The target is a DUF2442 domain-containing protein from Methylococcaceae, and the sequence used may be a single domain of it. The binding site combines acidic loops with an aromatic and aliphatic patch on neighbouring helices.

Target sequence: MILKITHIEHVQTYLLKLTFNNGTTGIVDVIQSLWGEVFEPLRNLELFNQFRLDPELGTIAWPNGADLAPEYLYQLMISGHSADCNTYSDET

Starting design, an 87-residue minibinder: QRLRRKIVRIKLKIYKFFLKRGILPPGPKIEQVSENLIKIKLEGKFLIIIGGKVIPRKADYEFVADINDEEEILKKAEEIVKKILNQ

This is the structural model for those sequences.
Amino acid sequence: MILKITHIEHVQTYLLKLTFNNGTTGIVDVIQSLWGEVFEPLRNLELFNQFRLDPELGTIAWPNGADLAPEYLYQLMISGHSADCNTYSDET
Amino acid sequence: QRLRRKIVRIKLKIYKFFLKRGILPPGPKIEQVSENLIKIKLEGKFLIIIGGKVIPRKADYEFVADINDEEEILKKAEEIVKKILNQ
């Protein structure tokens, strides 16, 4: 199965709740991936908040041409979910 | 429009190519530099999967290739894979 994102919900700041086509859902903190010429501008929330689900890529994309593969985001969800998401979710 | 579809196809092939080798790059920046030439820039935080462990690496790679020559594009991507894995 080729992994695709089917739904994106903005939780707060850089936290996104993602639903994948395999039925998995989870919260991903994207902040640590916002490095480099294309991704660092997304640390500005006015630009970050303009994300969209790109149907041709099957993933999140931003107006400046940035995107992250579903598999990339899935790995962030698994590896970062227990630490970063718990911290922010408890404060909400 | 026709260029956008080619760029999307190339991005998807690059993602698949790296994934098969345990590497998750940030989304490639692709821009046209002439009629048939594109520059592909892979800059950001790569996620490298080794033995079930995810190792983040900051890196910056780029190359130029003919947009219609998929074999050339993947050959240059293989050279990047070798650099990443031999680090």

The binder's first helix lies along the target's D54, E56, L57 and D67. The following loop runs past target F39 and D67, while the binder's strands cover target W35 to V38 and the helix bearing Y72, Q75 and L76.

All structures and changes in binding described here are computed, and none is measured. Each mutant is built from, and compared with, the best design so far, called the incumbent. Substitutions always refer to the binder.

## Mutant 1: P28A and D60E

Neither P28, in the loop, nor D60, in the third strand, has a stable contact with the target. The pair of substitutions is predicted to diminish binding. A28 grazes target D67 and E60 finds no partner. The loop's backbone hydrogen bond from G27 to target D67 gives way to one from P26 to target A69, suggesting that proline helps set the loop's position.

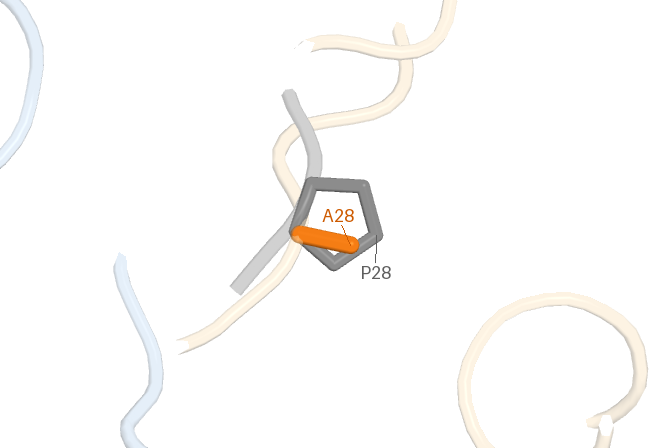
P28A is shown with the old side chain gray and the new one orange; target residues, blue in the close-ups, are too distant to appear here. Each close-up shows one of several predicted models, with close polar atoms joined by dashes; the text follows the consensus of the predictions, so the two can differ.

## Mutant 2: L19N and L24V

L19, in the first helix, rests against target E71, and loop residue L24 against target E71, Y72 and Q75. The model finds binding essentially unchanged, and the incumbent stays. N19 only brushes E71, while V24 keeps E71 and Y72 but loses Q75. This edge of the interface seems to tolerate reduced contact.

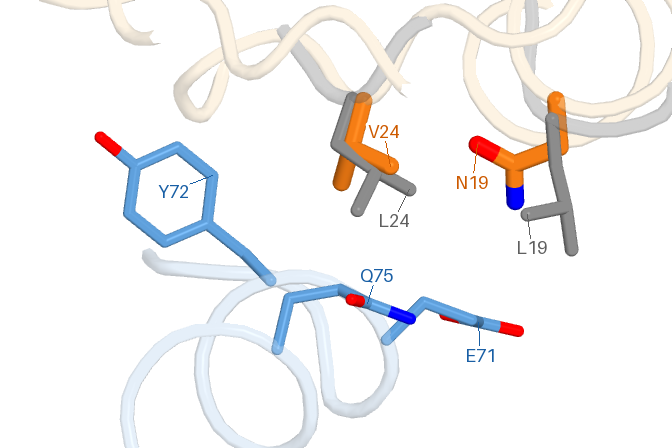
L19N and L24V are shown with target E71, Y72 and Q75.

## Mutant 3: L24F and V54A

L24 covers target E71, Y72 and Q75, and V54, in the third strand, also meets Q75. By the model, this mutant is less likely to bind. Both new residues keep those partners, but Y15 and G27 lose their hydrogen bonds to target D67. The redistributed bulk may shift the loop, at a cost elsewhere in the site.

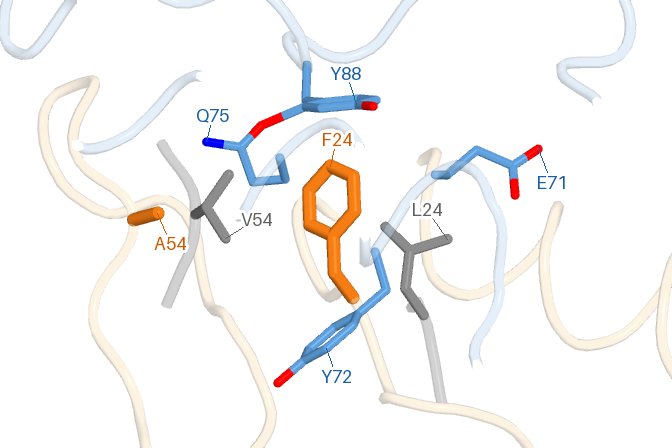
L24F and V54A are shown with target E71, Y72, Q75 and Y88.

## Mutant 4: K11Y and G44D

K11, in the first helix, lies against target L57 and forms a salt bridge with target D67. G44, in the second strand, just reaches target W35. Predicted binding diminishes sharply, and the model cannot place the binder reliably. Tyrosine gives up the charge that pairs with D67, and aspartate may crowd W35; either could be responsible.

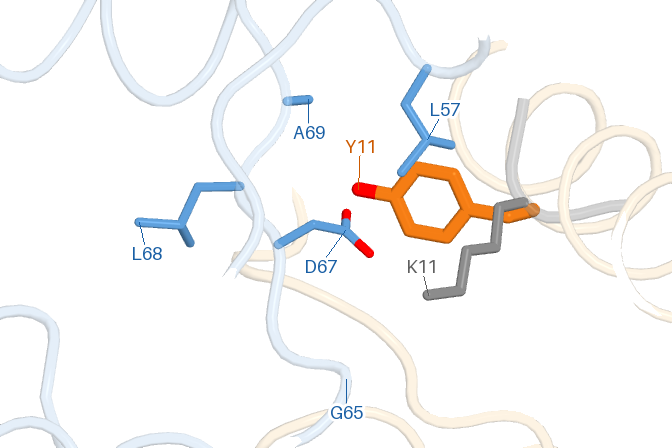
K11Y, laid onto the earlier design's pose, is shown with target L57, G65, D67, L68 and A69.

## Mutant 5: G27S and K58D

G27 makes the loop's backbone hydrogen bond to target D67, and K58, in the third strand, leans on target W35. The mutant is far less likely to bind, by the model, and has no dependable pose. Serine may hinder the close approach that glycine allows. Aspartate also lacks lysine's long aliphatic stem and adds negative charge against an acidic target.

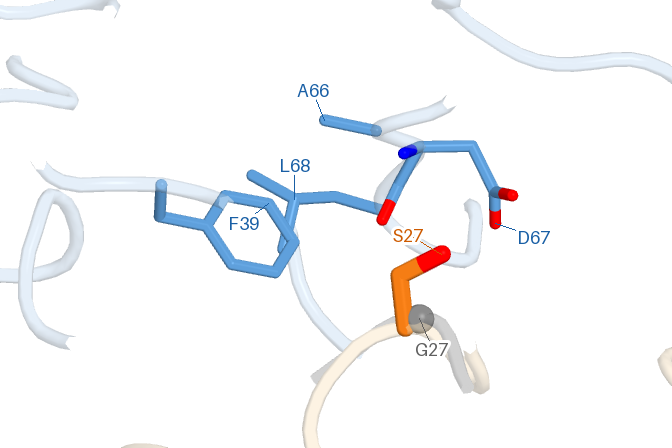
G27S, laid onto the earlier design's pose, is shown with target F39, A66, D67 and L68.

## Mutant 6: Y15Q and K41L

Y15, in the first helix, hydrogen-bonds to target D67 and touches target A69. K41, in the second strand, forms a salt bridge with target E37. Together the substitutions are predicted to diminish binding. Q15 retains only A69, L41 meets target V38 instead, and G27 loses its bond to D67. The new nonpolar contact apparently does not repay the lost polar ones.

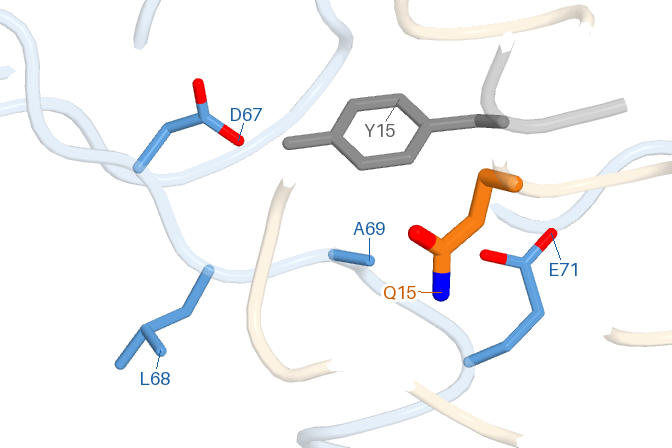
Y15Q is shown with target D67, L68, A69 and E71.

## Mutant 7: G44F and K58F

G44 and K58 both adjoin target W35, the glycine only marginally. The model predicts a steep fall in binding and settles on no trustworthy complex. Aromatic rings can stack with tryptophan, but there is probably too little room here, particularly where glycine stood.

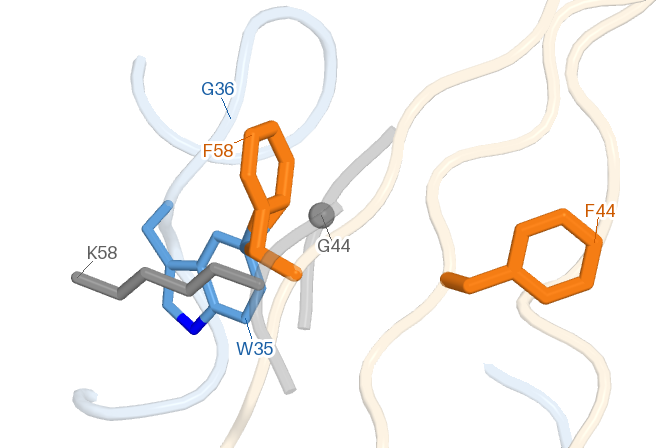
G44F and K58F are shown with target W35 and G36.

## Mutant 8: L12K and D60E

L12, in the first helix, touches target L57, while D60 has no lasting partner. This combination is predicted to boost binding and becomes the incumbent. K12 keeps the L57 contact and adds a hydrogen bond to the backbone of target E56, and E60 now reaches target W35. Lysine plausibly suits a leucine surrounded by acids. D60E also appears in the less favorable first mutant, which hints that L12K matters more, but neither is tested alone.

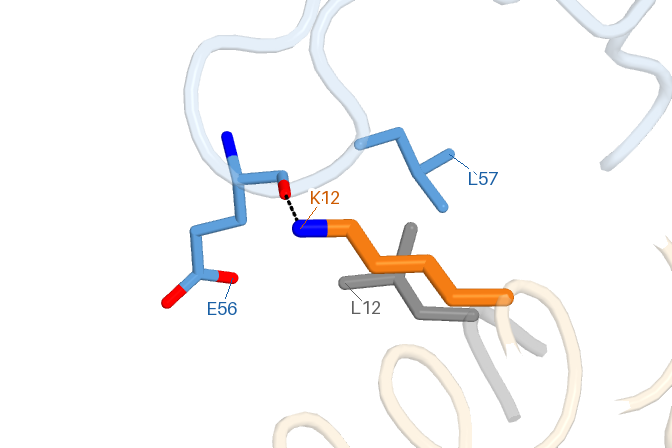
L12K is shown with target E56 and L57.

## Mutant 9: R4H and A59V

R4, early in the first helix, forms salt bridges with target D54 and E56. A59, in the third strand, skims target W35. Binding is predicted to diminish greatly. H4 manages only a hydrogen bond to E56, V59 remains marginal, and G27 again loses target D67. The likeliest cause is that histidine, shorter and mostly neutral, cannot replace the salt bridges.

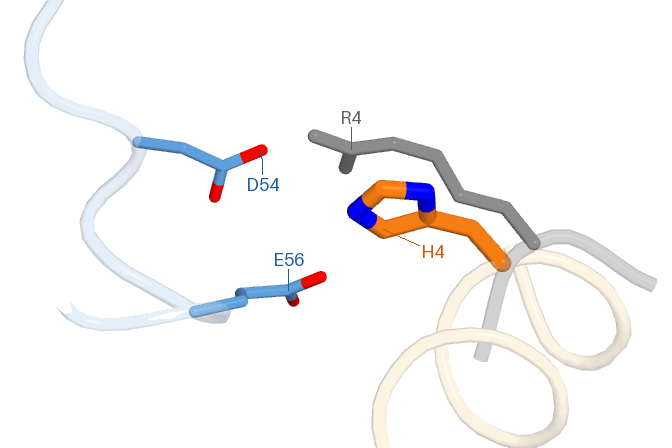
R4H is shown with target D54 and E56.

## Mutant 10: G44W and K58S

G44 sits at the fringe of target W35, and K58 lies against it. By the model, binding becomes much less likely, with no credible pose. Acidic and aromatic replacements for G44 have all accompanied large losses, consistent with a tight space. Each comes with another substitution, however, and serine here also removes most of the side chain that meets W35.

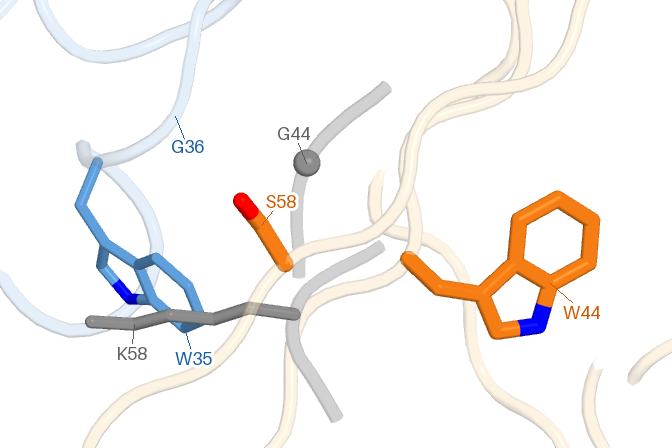
G44W and K58S are shown with target W35 and G36.

## Mutant 11: L47M and I49Q

In the second strand, L47 nestles among target Y72, Q75 and L76, and I49 lightly contacts Q75. A large loss of binding is predicted, and the binder's placement is uncertain. Flexible methionine may fill the patch less well than leucine, or polar glutamine may unsettle the strand.

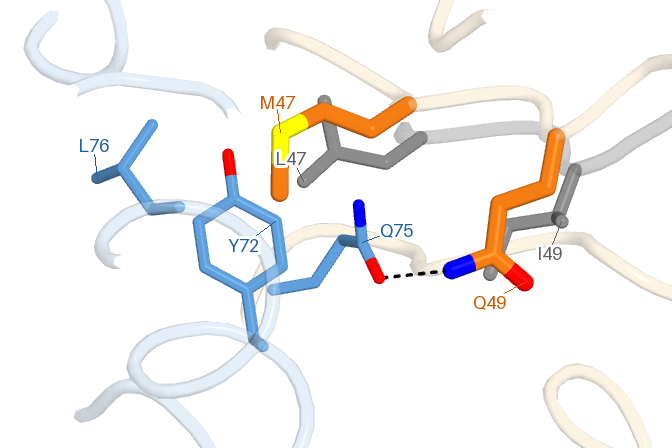
L47M and I49Q are shown with target Y72, Q75 and L76.

## Mutant 12: V8I and P56R

V8, in the first helix, contacts target E56 and L57; P56, in the third strand, has no consistent partner. Predicted binding holds level, so the incumbent is retained. I8 keeps the same neighbours. R56 meets target Y88 and makes backbone hydrogen bonds with target S89 and E91, while binder R57 pairs with E91. These contacts involve the target's C-terminal tail, whose likely flexibility may explain why they add nothing overall.

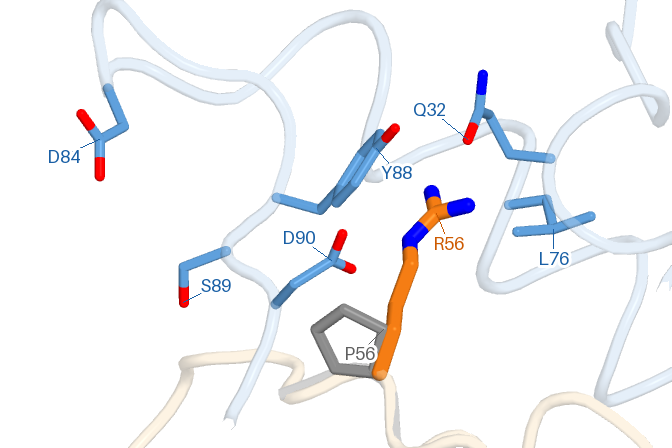
P56R is shown with target Q32, L76, D84, Y88, S89 and D90.

## Mutant 13: K11N and K12H

Both lysines touch target L57, with K11 also pairing with target D67 and K12 bonding to the backbone of target E56. The substitutions are predicted to diminish binding severely, leaving no well-defined complex. Leucine serves at position 12 in the starting design, so suspicion falls mainly on asparagine at 11, which may be too short to span L57 and D67.

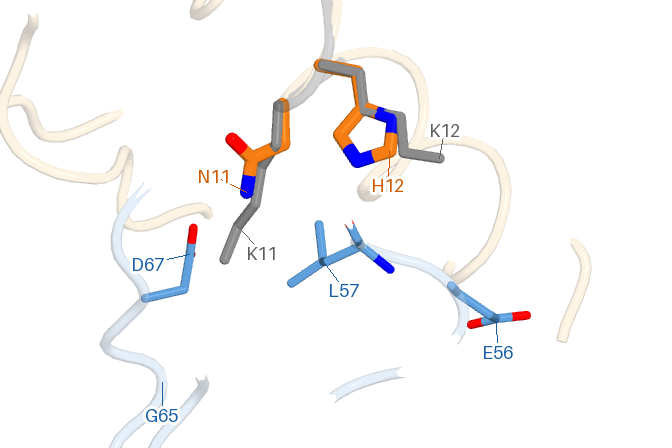
K11N and K12H, laid onto the earlier design's pose, are shown with target E56, L57, G65 and D67.

## Mutant 14: Y15F and P28D

Y15 hydrogen-bonds to target D67 and contacts target A69, and in the incumbent P28 is just within reach of D67. The model rates this mutant far less likely to bind and cannot dock it convincingly. Phenylalanine lacks the hydroxyl that engages D67, and the new aspartate may repel that same residue.

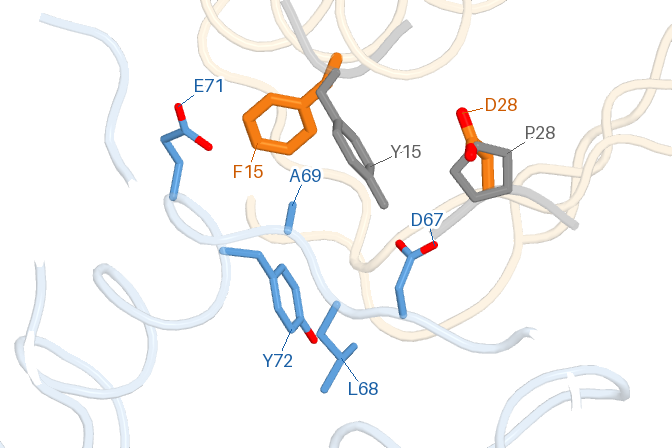
Y15F and P28D are shown with target D67, L68, A69, E71 and Y72.

## Mutant 15: K11H and K29Q

K11 engages target L57 and D67. K29, in the first strand, touches target V38 and G65 and bonds to the backbone of target N64. Little change in binding is predicted, and the incumbent stands. H11 keeps L57 and hydrogen-bonds to D67, while Q29 keeps V38 and bonds to the G65 backbone. Position 11 thus seems to need a well-fitting hydrogen-bond donor more than a full charge, a fit that tyrosine and asparagine may miss.

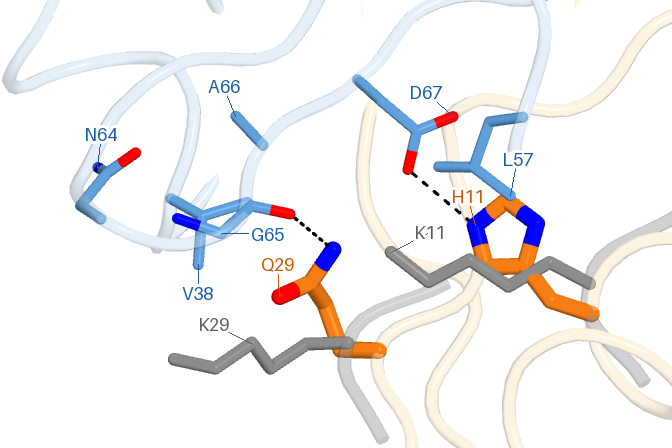
K11H and K29Q are shown with target V38, L57, N64, G65, A66 and D67.

## Mutant 16: K12I and E71K

K12 contacts target L57 and the backbone of target E56. The binder's own E71, in its second helix, makes no regular target contact. The mutant is more likely to bind, by the model, and replaces the incumbent. I12 only grazes E56 and L57, and K71 has no partner. K29 trades its bond to target N64 for a salt bridge with target E37, and E60 leaves target W35. The contacts do not clearly explain the gain, though E71K may improve long-range attraction to the acidic target.

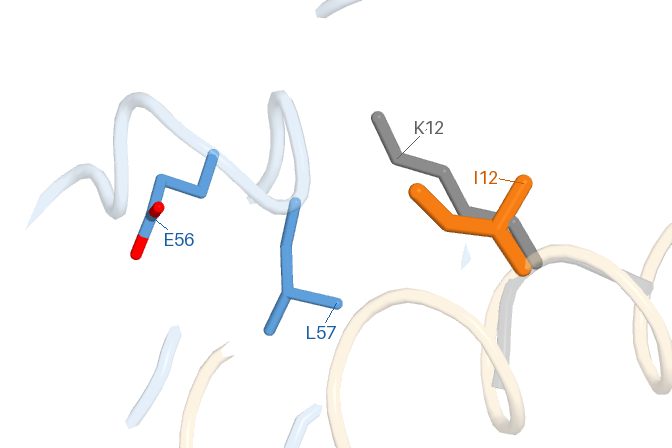
K12I is shown with target E56 and L57.

## The final design

The last mutant is the best overall, carrying L12I, D60E and E71K relative to the start. Its predicted binding is far stronger than the starting design's, and its interface is modelled with confidence.

Final sequence: QRLRRKIVRIKIKIYKFFLKRGILPPGPKIEQVSENLIKIKLEGKFLIIIGGKVIPRKAEYEFVADINDEKEILKKAEEIVKKILNQ

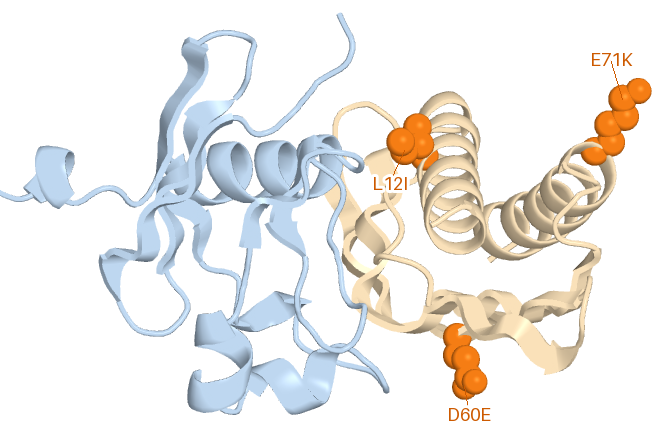
The final complex is shown with the target pale blue, the binder pale orange and the side chains that differ from the start as orange spheres.

Because substitutions come in pairs, the preferences at single positions remain inferences. The predictions favor basic residues facing the target's acids: R4 at D54 and E56, supported in the final design by R5, and K29 and K41 at E37. Target D67 appears central. It is best served by lysine or histidine at binder position 11, tyrosine at 15 and the backbone of G27, with P28 retained beside it.

Among the nonpolar contacts, the predictions favor valine or isoleucine at position 8 against target L57, leucine at 47 against target Y72, Q75 and L76, and an aliphatic residue of moderate size at 24. Beside target W35, they favor keeping G44 and K58. Positions 12, 19 and 56 allow more variety. The changes to avoid are a side chain at 27 or 44, an acid near target D67, the loss of R4, and anything that pulls the loop's backbone away from D67.